Mutating a minibinder against an N-acetyltransferase domain

The target is an N-acetyltransferase domain-containing protein from Actinomycetota.

Target sequence: MNVVLREATPADLDAVVEVFLACWRGSYAAVLPQSLVASISDERAVEMWTRALGSARGHTVVADDGERILGLTRWEVSGAAGQVHSLYVSPVAQGSGLGTRLLDHAEDAFVQQRVTSATLWVFAANGPSVGFYRSRGWRPDGATRVEPEFGQPELRLRKDLREGEPG

Starting binder: GFFGFFFLYYVGPRKNYRYLLELLEEARRSARRHRRRGEEEEAARDEEAVRALEAAIEYFRENFMS

Co-folded model of the target and the binder:
């Protein structure tokens, strides 16, 4: 089956929510408190992604195999700075290299828009995700946070996108 | 919000714990290095990461390693 990366539209809302909740409830339950996992209801996820897909401030790209959405990434550019907001791969598509394809897509978009430094936030307890980002050249930059909504520590990771050849 | 999450595959609790310990050791070494050089802002950032990692590791050990 051929997987195409394309910009999400509002018609993708249900599929995006489905992928997000599958990751949140299936994968994150292994590294986060159950109360935090349970706090994201179906209704809250719909609200979150309705806002994201309707926002002019960023891009959501989905991985579409012609039958369903297998993953997504969301990012934003502000001047020379980029931020990856989301990266999710459906459990049924894990191990297929799709996470790398989605992250590469966002990084390519950053390079094309002359972003020189990009960041993302990841829960500190999520070792596999931190490991994935580190294997792709992302490194902790020293910033951390605990948002009241989540109550769990996050690390900011950073990637330098200026590789020896300015301009 | 809902930021920056990705779970590529399940590695099991022992491997997750080992990754967390490696991250903690790296942050501690970096903090000590910055302190020796008088780089107080950089050291403070590393020490914040150390505190976040210590909290995450303690939680993970108690809830996923028994």
């Amino acid at each position: 089956m051929n997987v195409v990366l394309r910009e999400a539209t509002p018609a993708d809302l249900d599929a995006v929510v489905e992928v997000f909740l599958a990751c949140w409830r299936g994968s994150y339950a292994a590294v986060l408190p159950q109360s935090l996992v349970a706090s994201i209801s179906d209704e809250r996820a719909v609200e979150m992604w309705t806002r994201a897909l309707g926002s002019a401030r960023g891009h959501t790209v989905v991985a579409d195999d012609g039958e369903r959405i297998l993953g997504l990434t969301r990012w934003e550019v502000s001047g020379a700075a980029g931020q990856v907001h989301s990266l999710y791969v459906s459990p049924v598509a894990q191990g297929s290299g799709l996470g790398t394809r989605l992250l590469d897509h966002a990084e390519d978009a950053f390079v094309q828009q002359r972003v020189t430094s990009a960041t993302l936030w990841v829960f500190a307890a999520n070792g596999p995700s931190v490991g994935f980002y580190r294997s792709r050249g992302w490194r902790p930059d020293g910033a951390t946070r605990v948002e009241p909504e989540f109550g769990q520590p996050e690390l900011r990771l950073r990637k330098d996108l200026r590789e020896g050849e300015p301009g | 919000g809902f930021f920056g999450f990705f779970f590529l595959y399940y590695v099991g609790p022992r491997k997750n714990y080992r990754y967390l310990l490696e991250l903690l050791e790296e942050a501690r070494r970096s903090a000590r290095r910055h302190r020796r050089r008088g780089e107080e802002e950089e050291a403070a950032r590393d020490e914040e990461a150390v505190r976040a990692l210590e909290a995450a590791i303690e939680y993970f050990r108690e809830n996923f390693m028994s």

Nothing here is measured: all structures and binding outcomes are computed predictions.

Binder Phe6 lies against target Leu87, Phe132 and Tyr133, Glu48 hydrogen-bonds to target Thr144, Ala49 grazes that threonine, and Phe64 covers target Ala30 and Val31. What happens with Phe6Leu, Glu48Met, Ala49Gly and Phe64Leu?

Predicted binding weakens, so the starting binder remains the template, the best design so far. No reliable bound arrangement emerges to show which mutation is responsible.

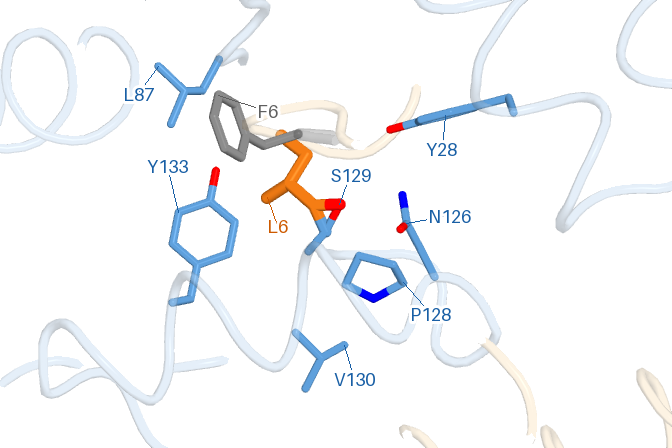
Phe6Leu near target Tyr28, Leu87 and Tyr133, with the old side chain gray, the new orange and target residues blue. Only one of the repeated predictions is pictured each time, with dashes for its possible hydrogen bonds; the text goes by what most predictions agree on, which may be fewer bonds.

Binder Tyr10 rests on target Ala30, and Leu53 brushes target Ala124 and Leu155. Does a variant with Tyr10Ser and Leu53Ala retain less affinity?

Yes, it is predicted to retain less. Its placement is uncertain, though both mutations remove nonpolar surface that may support binding or folding.

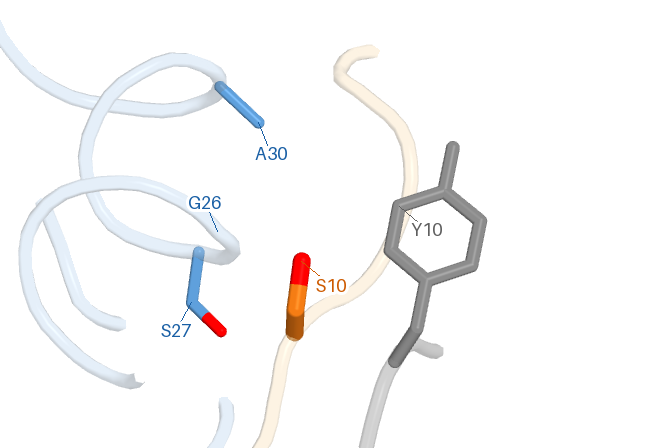
Tyr10Ser near target Ser27 and Ala30.

Binder Gly1 has no stable partner, Gly4 bonds to the target backbone at His85, Asn16 does so at Ala125 and Gly127, and Ala52 meets target Thr144. Does binding survive Gly1Met, Gly4Ser, Asn16Tyr and Ala52Ile intact?

No, modelled binding weakens. Losing the asparagine's hydrogen bonds could matter, but the complex is too uncertain to tell.

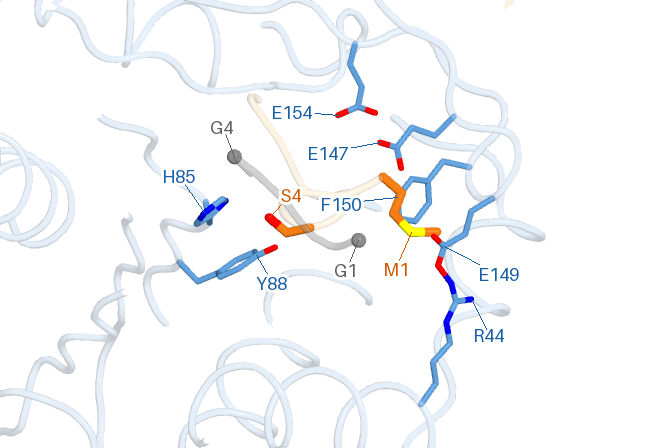
Gly4Ser and Gly1Met overlaid on the earlier pose, near target His85, Tyr88 and Phe150.

Tyr19, in the binder's first helix, lies on target Gly127, while Glu48, in the second, bonds to target Thr144. Any penalty from Tyr19Met and Glu48Arg?

None; the predicted bonus is large, and this becomes the template. Met19 covers target Gly127 and Pro128, and Arg48 hydrogen-bonds to the backbone of target Gly142. Flexible methionine may fit this surface better than a ring, though neither mutation is tested alone.

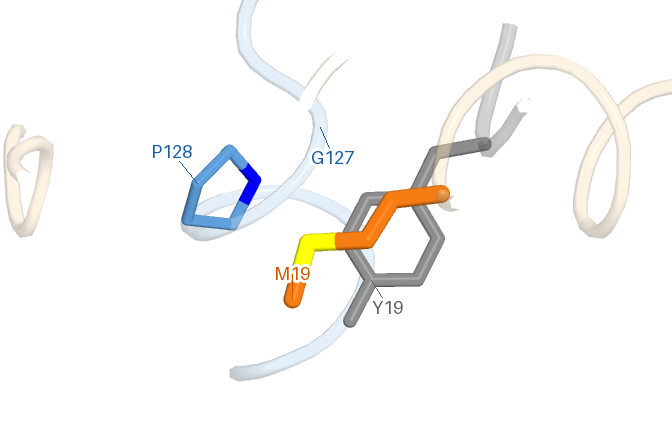
Tyr19Met near target Gly127 and Pro128.

Binder Phe5 touches target Tyr28, Phe123 and Phe150, and Glu26 forms a salt bridge with target Arg134. What would you anticipate from Phe5Leu and Glu26Pro?

A large predicted decline. Leu5 leaves the aromatic cluster, its backbone bond shifting from target Leu87 to Trp121. Pro26 loses the salt bridge and may also distort the first helix.

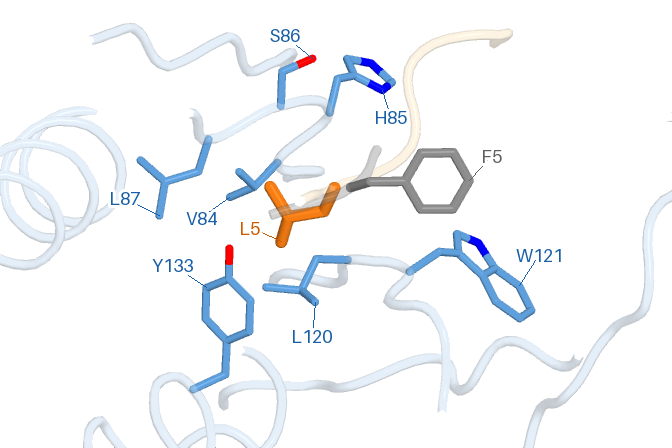
Phe5Leu near target Leu87, Trp121 and Tyr133.

Binder Phe3 sits against target Met48, Trp49 and His85, while binder Arg48 bonds to target Gly142. What happens with Phe3Glu and Arg48Glu?

Predicted binding is roughly unchanged, and the template stays. Glu3 only grazes target His85, while Glu48 regains its bond to target Thr144. This hints that Met19 drove the earlier gain, although the two present mutations could offset each other.

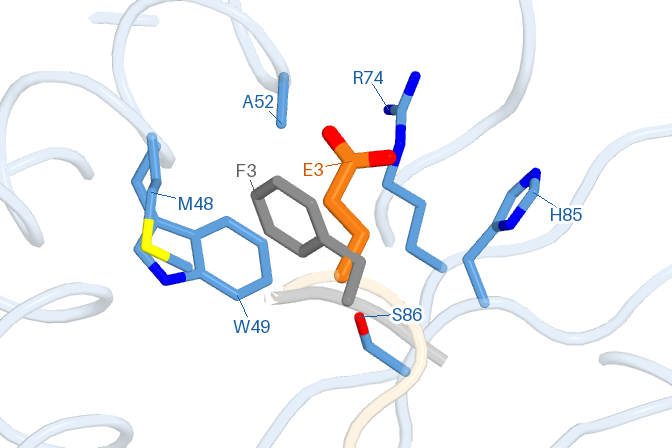
Phe3Glu near target Met48, Trp49 and His85.

On the binder's second helix, Arg45 meets target Asp141 and Gly142, and Ala52 meets target Thr144. Do Arg45His and Ala52Phe leave less affinity?

Yes, far less is predicted, and the binder cannot be placed reliably. A ring may be too bulky where alanine fitted, though losing the arginine could also contribute.

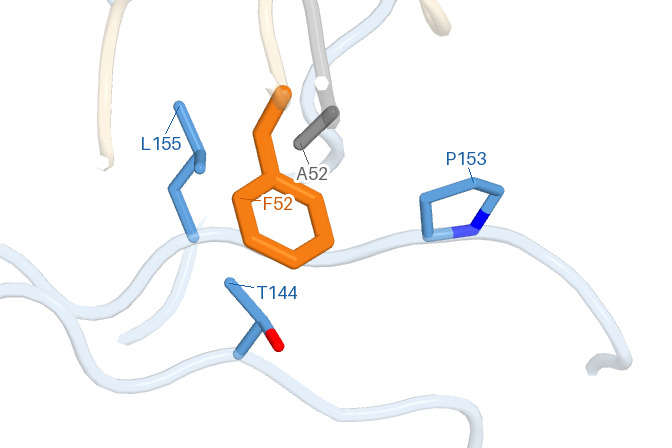
Ala52Phe near target Thr144, Pro153 and Leu155.

Binder Glu26 pairs with target Arg134, and Phe64 covers target Ala30 and Val31. Does binding survive Glu26Asp and Phe64Leu intact?

No, computed binding weakens sharply. Asp26 scarcely reaches the arginine, and Leu64 shifts to target Val31 and Leu32. Preserving charge and hydrophobicity is apparently insufficient when reach and shape change.

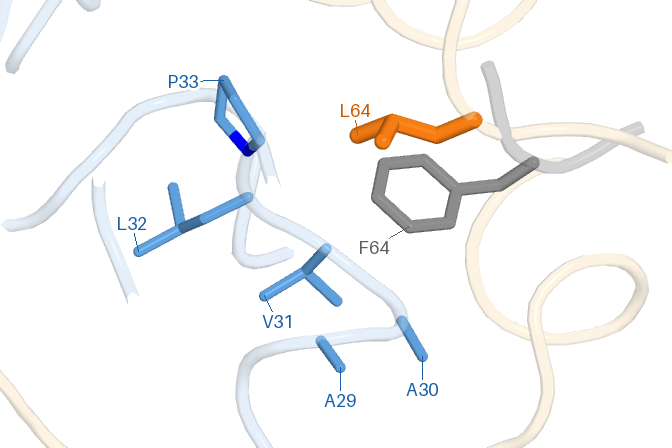
Phe64Leu near target Ala30, Val31 and Leu32.

With binder Glu26 bridging to target Arg134 and Ala52 against target Thr144, is there any penalty from Glu26Arg and Ala52Glu?

Yes, a large predicted penalty, with no dependable bound structure. Arg26 may repel the target arginine, and Glu52 may force a charge into a tight space.

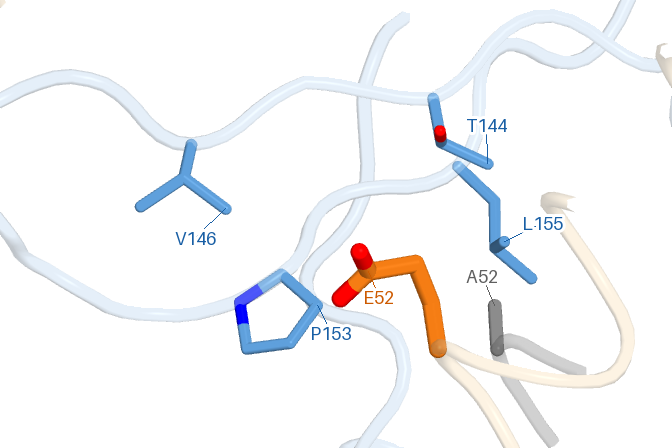
Ala52Glu near target Thr144, Val146 and Leu155.

Binder Phe6 contacts target Leu87, Ser129, Phe132 and Tyr133, while Ala55 just reaches target Pro153. What would you anticipate from Phe6Val and Ala55Met?

A predicted improvement, giving a new template. Val6 keeps target Leu87 and Tyr133, so the ring appears dispensable. Met55 settles against target Pro153, plausibly filling a gap that alanine left.

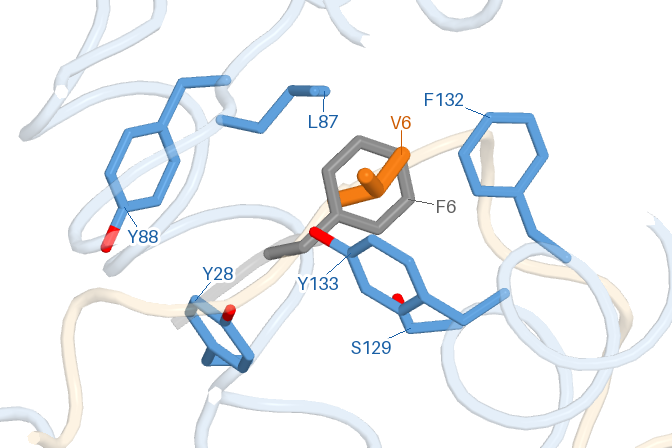
Phe6Val near target Leu87, Phe132 and Tyr133.

In the binder's loop, Gly4 grazes target His85 and Trp121, while Phe7 touches target Ser27 and bonds to the backbone of target Leu87. In its helices, Leu23 meets target Val130 and Leu53 meets target Leu155. What happens with Gly4Ser, Phe7Leu, Leu23Tyr and Leu53Tyr?

Predicted binding improves, and all four enter the template. Ser4 makes a backbone bond with target His85, while Leu7 loses its own. Tyr23 hydrogen-bonds to the target backbone at Gly127 and Gly131, and Tyr53 adds target Ala124. The tyrosines' reach may help, but no mutation can be credited alone.

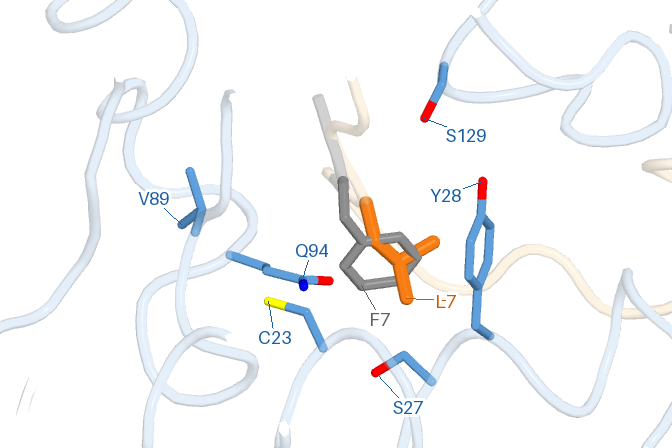
Phe7Leu near target Ser27, Tyr28 and Val89.

Binder Ser4 bonds to the target backbone at His85, as Asn16 does at Ala125 and Gly127. Do Ser4Pro and Asn16Leu leave less affinity?

Yes, far less is expected. Pro4 still touches target Trp121 and Leu16 finds target Val31, but those hydrogen bonds vanish, probably because proline lacks a backbone NH and leucine a polar side chain.

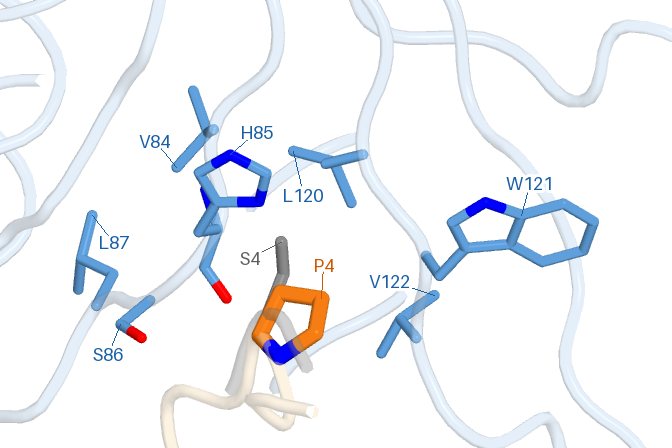
Ser4Pro near target His85 and Trp121.

Binder Met19 covers target Gly127 and Pro128, and Leu20 meets target Ala125. Does binding survive Met19Ile and Leu20Ile intact?

No, modelled binding weakens. Both isoleucines keep those partners, but binder Tyr23 loses its bond to target Gly127. Branching near the backbone may alter how the helix sits.

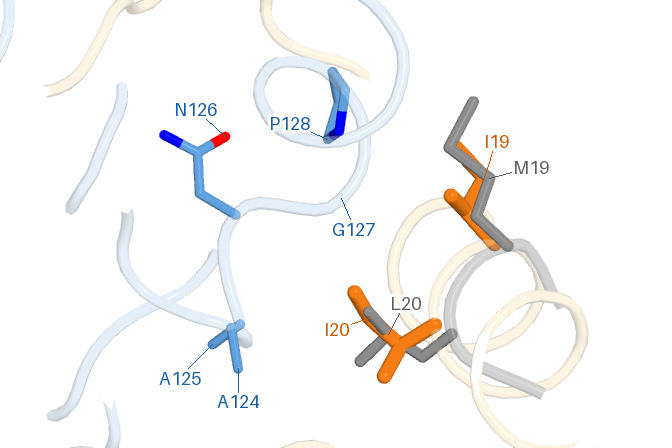
Leu20Ile and Met19Ile near target Ala125, Gly127 and Pro128.

Binder Ala49 makes only glancing contact with target Leu155. Any penalty from Ala49Val?

None; a bonus is predicted, and valine joins the template. It reaches target Pro140, and this nonpolar contact seems to outweigh those lost by binder Arg45 and Ala52.

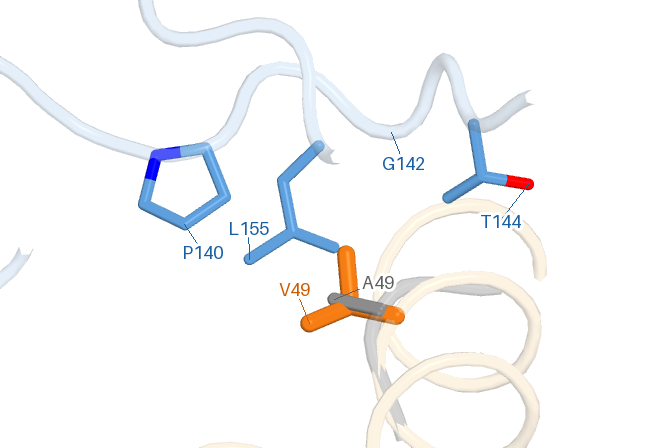
Ala49Val near target Pro140, Thr144 and Leu155.

Binder Arg48 bonds to target Gly142, and Phe64 now spans target Ala30, Val31 and Leu32. What would you anticipate from Arg48Gly and Phe64Val?

A predicted decline. Gly48 only brushes target Thr144, Val64 hardly reaches target Ala30, and Val49 loses target Pro140. The replacements seem too short, and glycine may loosen the helix.

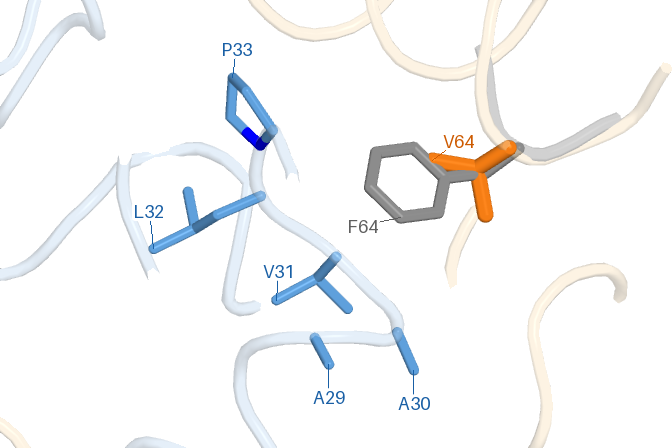
Phe64Val near target Ala30, Val31 and Leu32.

Binder Tyr9 skims target Gln94 and Pro128, and Phe60 rests on target Val31. What happens with Tyr9Arg and Phe60Ile?

Little changes in predicted binding, and the template stays. Arg9 remains peripheral, while Ile60 moves to target Ala125, perhaps trading one nonpolar contact for another.

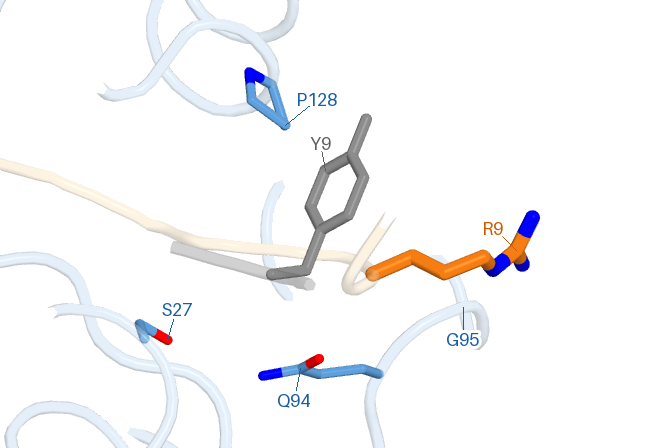
Tyr9Arg near target Gln94, Gly95 and Pro128.

Binder Glu62, on the second helix, has no lasting target contact. Does the Glu62Lys variant retain less affinity?

No, it is predicted to retain about the same, and the template stays. Lysine finds no partner either, which likely explains why reversing the charge matters so little.

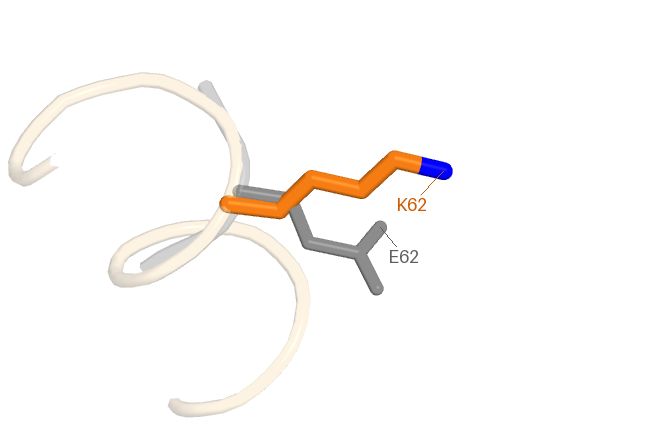
Glu62Lys, with no target residue close enough to draw.

The best design carries Gly4Ser, Phe6Val, Phe7Leu, Tyr19Met, Leu23Tyr, Glu48Arg, Ala49Val, Leu53Tyr and Ala55Met. Its interface is confidently modelled, and it is predicted to bind far better than the starting binder.

Final sequence: GFFSFVLLYYVGPRKNYRMLLEYLEEARRSARRHRRRGEEEEAARDERVVRAYEMAIEYFRENFMS

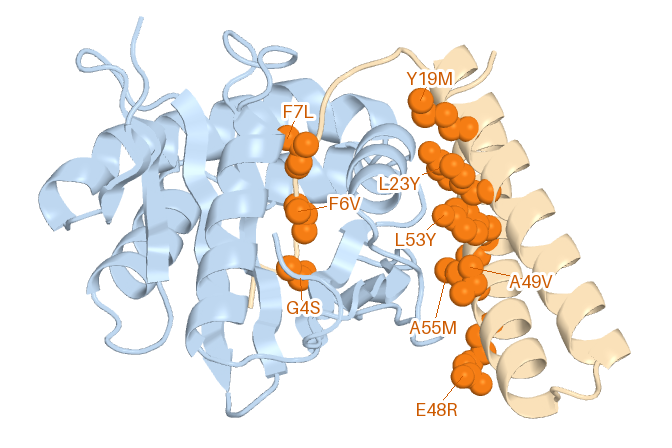
The final complex, with the target pale blue, the binder pale orange and mutated side chains as orange spheres.

The predictions favor a binder loop with a backbone bond from position 4 to target His85, an aromatic residue at 5 and a compact hydrophobic one at 6. On the first helix, they favor Asn16 and Tyr23 bonding to the target backbone, flexible Met19 over target Pro128, and Glu26 reaching target Arg134. On the second, they favor Val49 against target Pro140, a small residue at 52, Tyr53 and Met55 beside target Leu155 and Pro153, and Phe64 over target Val31. Binder position 48 appears to accept arginine or glutamate, and 9 and 62 seem tolerant.

The predictions disfavor binders with proline at 4, nonpolar leucine at 16, isoleucines at 19 and 20, a broken salt bridge at 26, bulk or charge at 52, or a smaller residue at 64. Most of these preferences are inferred from combined mutations; only the gain from Ala49Val is isolated.